User: The target is a DUF3006 domain-containing protein from Deinococcus: MRDGQERWTVDGIEDGPQGRLARVERGDGLTFDVPLSVLPPGTREGDLLAVQEGPDGVTLHLLPAETHARRVAAQRELDALNGAAPDTEGEITL

The starting nanobody is: QVQLVESGGGLVQAGGSLRLSCAASGSITRILAMGWYRQAPGKERELVAAIAASGRTTYADSVKGRFTISRDNAKNTVYLQMNSLKPEDTAVYYCNFERLSRGPGSPGLLTYWGKGTPVTVSS

Folding the sequences together gives this model.
Amino acid sequence: MRDGQERWTVDGIEDGPQGRLARVERGDGLTFDVPLSVLPPGTREGDLLAVQEGPDGVTLHLLPAETHARRVAAQRELDALNGAAPDTEGEITL
Amino acid sequence: QVQLVESGGGLVQAGGSLRLSCAASGSITRILAMGWYRQAPGKERELVAAIAASGRTTYADSVKGRFTISRDNAKNTVYLQMNSLKPEDTAVYYCNFERLSRGPGSPGLLTYWGKGTPVTVSS
């Protein structure tokens, strides 16, 4: 139950017709736009947010340590791909 | 089905005050945000003020320092205190609520709008 804490990823922040919007992605892959004003101050693209439901409604909280760990892991994967396969022409399917 | 009902609009002289209220006609849960928008004739609807479930508020620059959004403890009612009103504030004012939806095929976010309450500020 506690292990199922919902997290969103901020996929992008863009201008919309009624102000700035953030595109968020749920763990199940669903994406949708929310007003930037509902996100914690300082939220940036790529941030992880904990979704907390309570008696006052739904609040969102930054997860800076987890965001940093994810960015480090993603950079290591990118570095490994660049170092391991400097020329991938015609050899990869899928 | 949830309906939003605005009240408190009307005619007021410049410099006056009005307090708008917006109440949901049913139980609404998983609220992310509530807000007030306005639309003057010939103009696009614009954000006036919003309040998140966290209590964080946002205001349009044109109303900062004059308008205050608040939410009561029941969480199903949102208010807009409008002070130092100007003729430029004349518009139809709409409240909205935004909540998280559930289930497959849902849009993720559900938005409810009131029918609007007209505010006229005379010089």

How does it sit?

Reply: Numbering each chain sequentially, binder Leu32 and Leu100 cover a hydrophobic target patch of Trp8, Phe32, Val34, Val38 and Val58. Around it, binder Arg30 and Lys75 pair with target Glu53 and Asp56. All structures and binding outcomes here are predictions, untested by experiment.

User: What about changing binder alanine 52 to threonine and glutamate 98 to lysine?

Reply: Ala52 in CDR2 grazes target Ser37 and Val38; Glu98 in CDR3 rests on target Pro35. The variant is predicted to bind far worse. No reliable pose emerges to explain why.

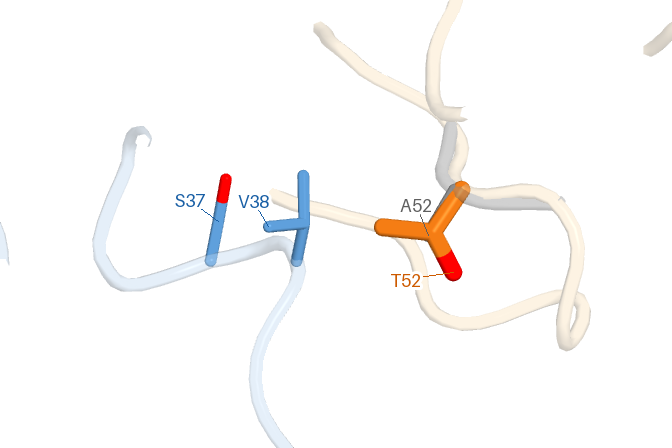
Alanine 52 to threonine is overlaid on the earlier pose near target Ser37 and Val38, with the old side chain gray, the new orange and the target blue. These views use one predicted model apiece and draw its polar contacts as dashes; the text goes by what most predictions agree on, which may be fewer bonds.

User: And isoleucine 31 to methionine, glutamate 98 to leucine and serine 101 to histidine?

Reply: Ile31 in CDR1 shares a backbone hydrogen bond with target Val58, Glu98 meets target Pro35, and Ser101 has no steady partner. Predicted to bind better, this becomes the working design. Met31 keeps the bond, His101 stays free, and Leu98 adds target Val38. Leucine may suit that nonpolar surface better than a charge, though its contribution isn't isolated.

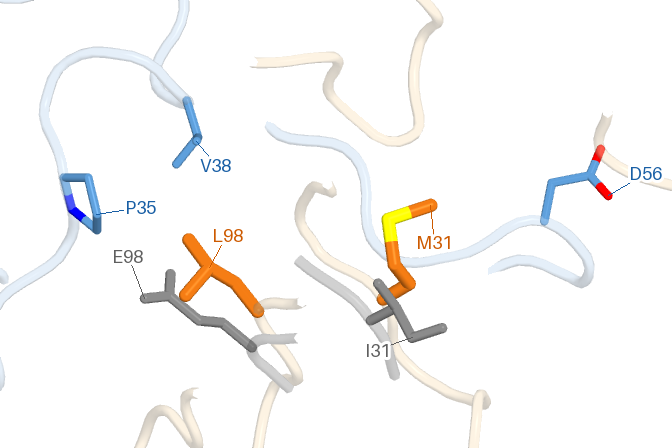
Isoleucine 31 to methionine and glutamate 98 to leucine appear with target Pro35, Val38 and Asp56.

User: Leucine 100 to serine?

Reply: This CDR3 leucine lies against target Trp8 and Val58. The mutation is predicted to destabilize the complex. Serine retains only Trp8, probably being too small and polar to cover the patch.

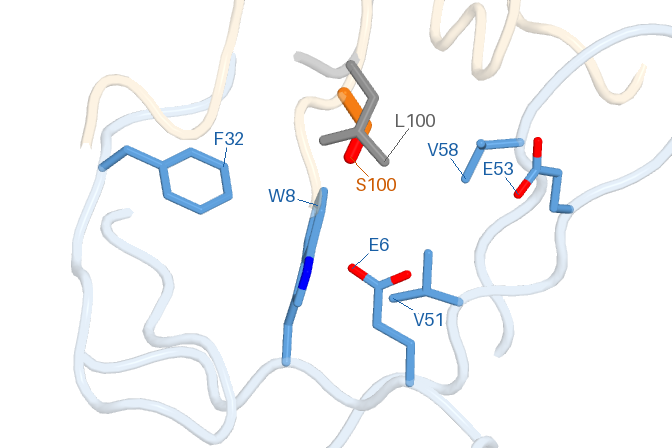
Leucine 100 to serine is shown near target Trp8 and Val58.

User: Serine 54 to leucine?

Reply: Ser54 in CDR2 just brushes target Thr59. The variant is predicted to bind more weakly. Leucine settles against Thr59, so the contacts don't explain the loss.

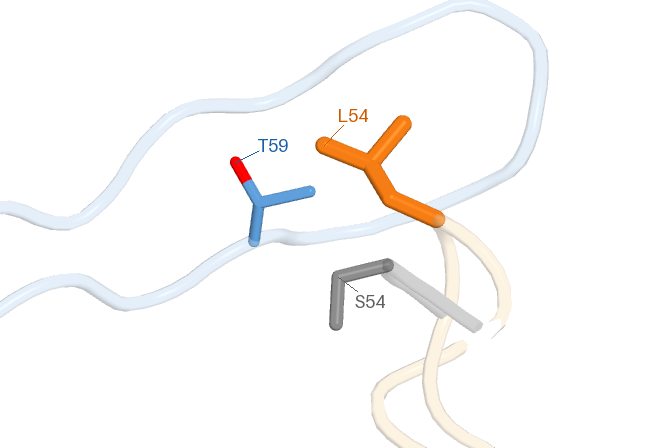
Serine 54 to leucine appears beside target Thr59.

User: What of methionine 31 to leucine, leucine 32 to methionine and leucine 98 to tryptophan?

Reply: Met31 bonds to target Val58, Leu32 touches target Val58 and Leu60, and Leu98 meets target Pro35 and Val38. Together the mutations are predicted to destabilize the complex greatly. Those contacts persist and Met32 adds target Trp8 and Val38, but binder Thr58 loses target Ser37. The extra bulk may shift CDR2.

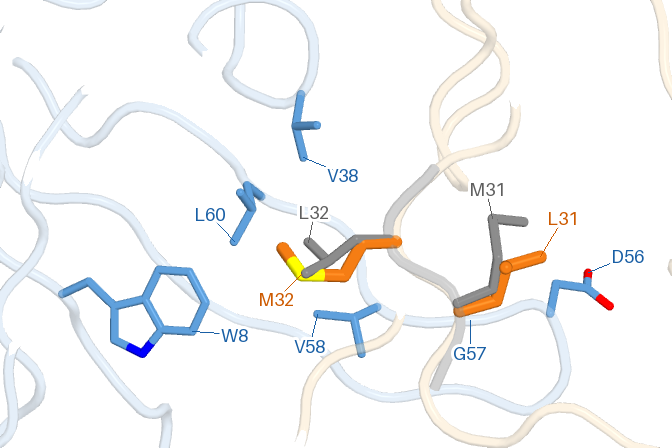
Leucine 32 to methionine and methionine 31 to leucine appear among target Trp8, Val38, Val58 and Leu60.

User: Methionine 31 to asparagine, leucine 32 to valine and arginine 56 to phenylalanine?

Reply: The CDR1 pair holds target Val58, while Arg56 in CDR2 hydrogen-bonds to the target backbone from Ser37 to Leu39 and leans on Pro41. This variant is predicted to bind much more weakly. Its placement is uncertain, but phenylalanine cannot make arginine's side-chain hydrogen bonds, which may contribute.

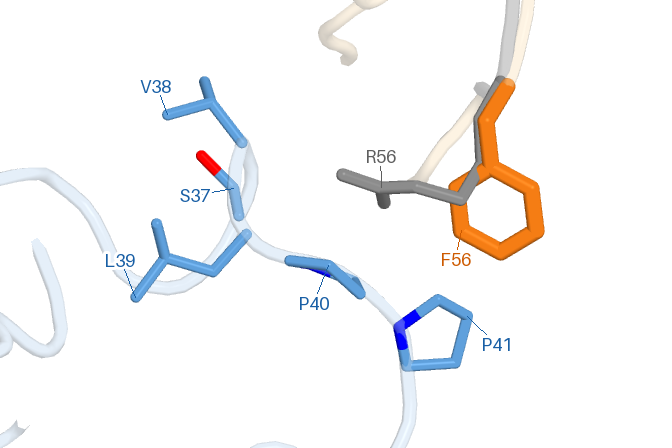
Arginine 56 to phenylalanine is overlaid on the earlier pose beside target Ser37 through Pro41.

User: Alanine 50 to proline?

Reply: Ala50 in CDR2 skims target Ser37 and Val38. Predicted binding is about the same, and alanine stays. Proline is equally peripheral, and contacts gained and lost elsewhere may cancel.

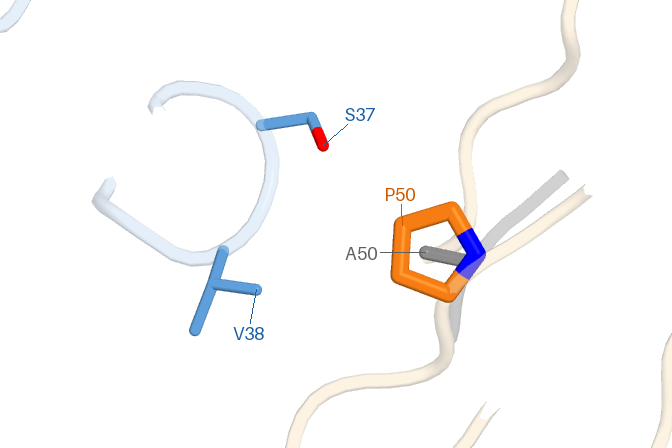
Alanine 50 to proline is shown by target Ser37 and Val38.

User: How about alanine 53 to aspartate, arginine 56 to valine and leucine 109 to alanine?

Reply: Ala53 sits on target Gly57, Arg56 grips the target backbone, and Leu109 in CDR3 touches target Phe32 and Val34. The combination is predicted to bind far worse and has no dependable pose. Losing arginine's bonds or placing an acid near target Asp56 could be responsible.

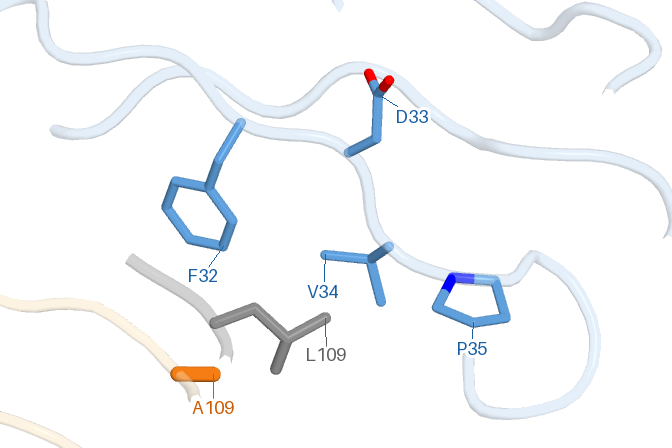
Leucine 109 to alanine is overlaid on the earlier pose near target Phe32 and Val34.

User: Leucine 32 to phenylalanine?

Reply: Leu32 contacts target Val58 and Leu60. With phenylalanine, the nanobody is predicted to bind worse. The ring additionally reaches target Trp8, Val34 and Val38, so contacts alone don't explain this; crowding is possible.

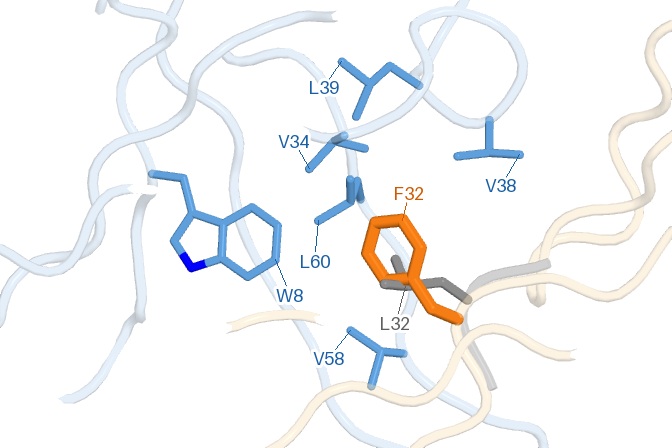
Leucine 32 to phenylalanine appears among target Trp8, Val34, Val38, Val58 and Leu60.

User: Alanine 33 to serine with alanine 52 to valine?

Reply: Ala33 in CDR1 rests on target Val38, which Ala52 hardly reaches. The pair is predicted to stabilize the complex and joins the working design. Val52 now presses against Val38 while Ser33 eases away. Valine may fill that space better, but either mutation could matter.

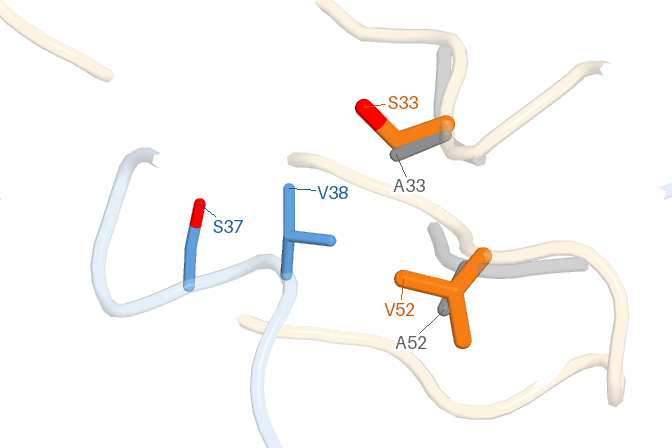
Alanine 52 to valine and alanine 33 to serine appear beside target Ser37 and Val38.

User: Valine 52 to isoleucine and leucine 98 to phenylalanine?

Reply: These touch target Val38 and Pro35, respectively. The variant is predicted to bind far more weakly. Both contacts survive, but binder Arg56 loses its bond to target Val38, and binder Arg102 its salt bridge to target Glu6. Larger side chains may disturb the fit.

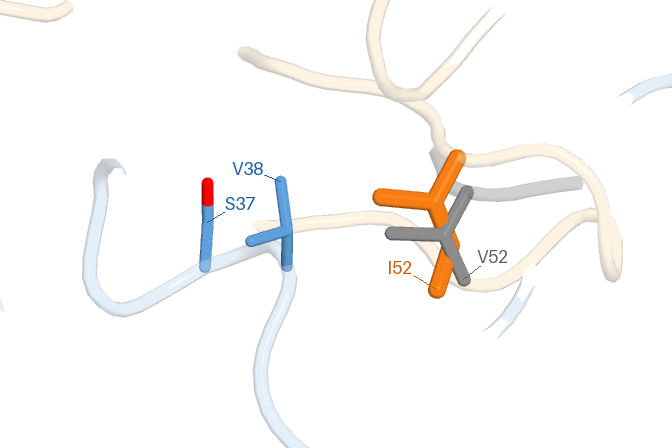
Valine 52 to isoleucine is shown with target Ser37 and Val38.

User: And alanine 53 to valine, leucine 100 to glutamate and leucine 109 to arginine?

Reply: Ala53 meets target Gly57, Leu100 target Trp8 and Val58, and Leu109 target Phe32. These mutations are predicted to destabilize the complex severely. No convincing pose results, perhaps because two charges would face hydrophobic surface.

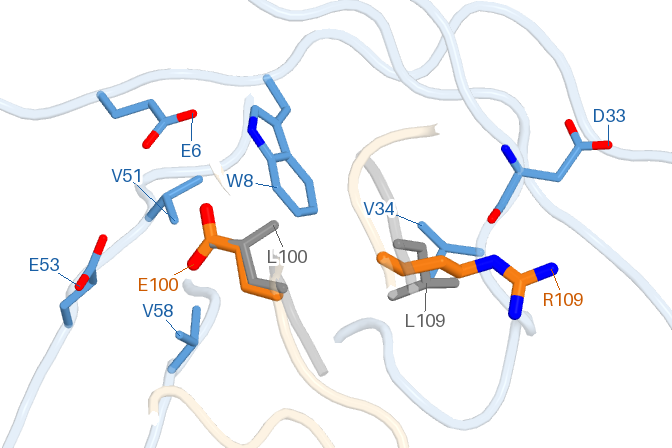
Leucine 109 to arginine and leucine 100 to glutamate are overlaid on the earlier pose near target Trp8, Val34 and Val58.

User: Leucine 109 to alanine alone?

Reply: Leu109 leans on target Phe32. This variant is predicted to bind more tightly and becomes the working design. Alanine still reaches Phe32, and binder Leu98 gains target Val34, suggesting that a smaller side chain lets CDR3 settle closer.

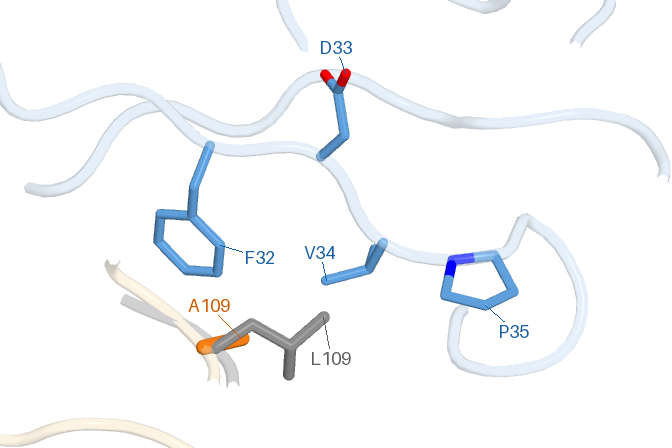
Leucine 109 to alanine appears beside target Phe32 through Pro35.

User: Valine 52 to leucine, leucine 98 to phenylalanine and arginine 102 to leucine?

Reply: Val52 now grazes target Ser37 and Val38, Leu98 touches target Val34, and Arg102 in CDR3 pairs with target Glu6 and Glu53. The result is predicted to bind much worse. Without a trustworthy pose, added bulk and lost charge pairing are only plausible causes.

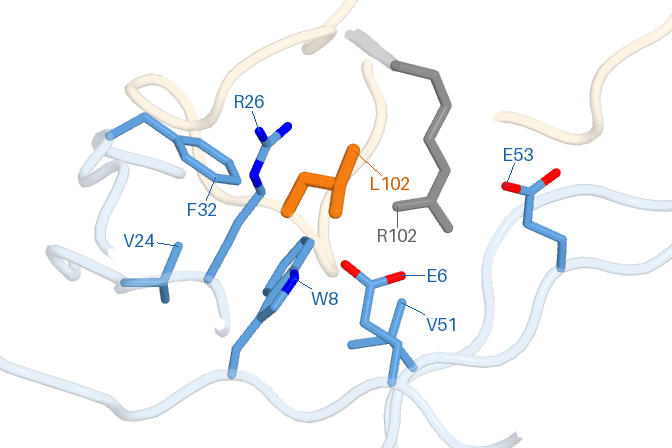
Arginine 102 to leucine is overlaid on the earlier pose near target Glu6, Arg26 and Glu53.

User: Arginine 30 to proline?

Reply: Arg30 in CDR1 lies along target Glu53 and Val58. Proline is predicted to destabilize the complex. It keeps only Glu53, and framework Arg71 of the binder loses its hydrogen bond to target Asp56, possibly because proline reshapes the loop.

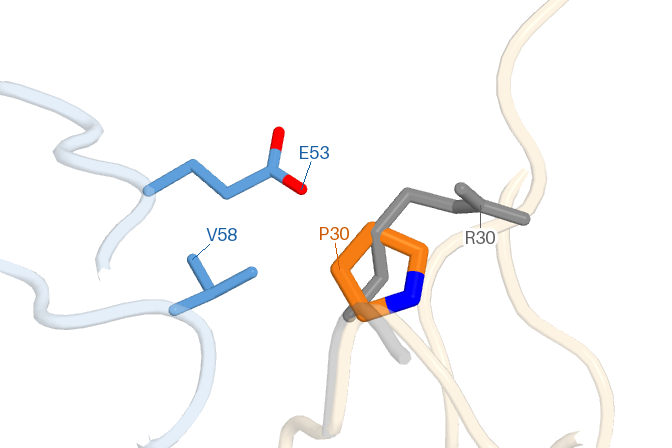
Arginine 30 to proline is shown against target Glu53 and Val58.

User: Methionine 31 to threonine, arginine 102 to leucine and glycine 108 to aspartate?

Reply: Met31 bonds to target Val58, Arg102 bridges target Glu6 and Glu53, and Gly108 brushes target Leu30 and Phe32. This variant is predicted to bind far worse. Thr31 keeps the backbone bond, Leu102 meets target Arg26 instead, and Asp108 finds no lasting partner. The lost salt bridges probably contribute.

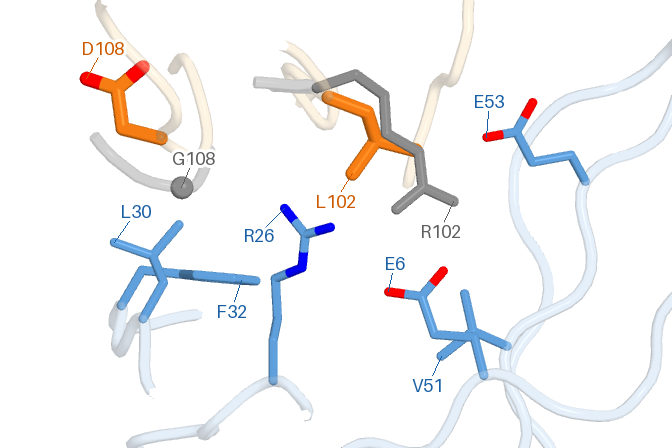
Arginine 102 to leucine and glycine 108 to aspartate appear with target Glu6, Arg26, Phe32 and Glu53.

User: Proline 104 to arginine?

Reply: Pro104 in CDR3 scarcely meets target Arg26. The variant is predicted to bind about equally well, so proline stays. Arginine makes no steady contact, suggesting this position contributes little.

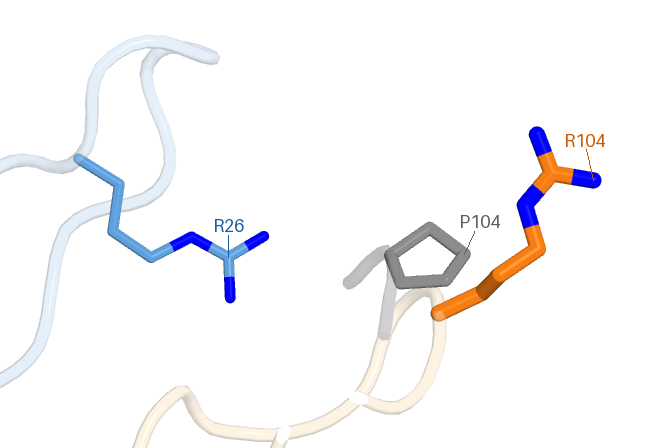
Proline 104 to arginine is shown near target Arg26.

User: Which design comes out best, and what does this target want?

Reply: The best carries Met31, Ser33, Val52, Leu98, His101 and Ala109, and is predicted to bind far better than the start, with a confidently modelled interface: QVQLVESGGGLVQAGGSLRLSCAASGSITRMLSMGWYRQAPGKERELVAAIVASGRTTYADSVKGRFTISRDNAKNTVYLQMNSLKPEDTAVYYCNFLRLHRGPGSPGALTYWGKGTPVTVSS

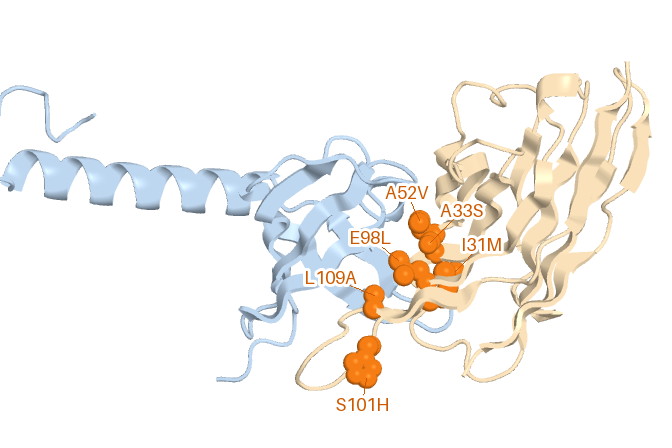
The whole final complex shows the target in pale blue, the binder in pale orange and the changed side chains as orange spheres.

The predictions favor moderately sized hydrophobic side chains over the target's central patch: leucines at binder positions 32, 98 and 100, with a small alanine at 109 against target Phe32. Binder Val52, together with Ser33, suits the surface around target Val38, while binder position 31 holds target Val58 through its backbone.

At the rim, they favor keeping the binder's arginines: Arg30 against target Glu53 and Val58, Arg56 and Arg71 bonding to the target backbone, and Arg102 pairing with target Glu6 and Glu53.

In the binder, they disfavor proline at 30, phenylalanine at 32, leucine at 54 and serine at 100. Aromatics at 98, side chains larger than valine at 52 and charges facing the hydrophobic patch also look unfavorable, although that evidence comes only from combined mutations. Extra contacts alone do not ensure better predicted binding.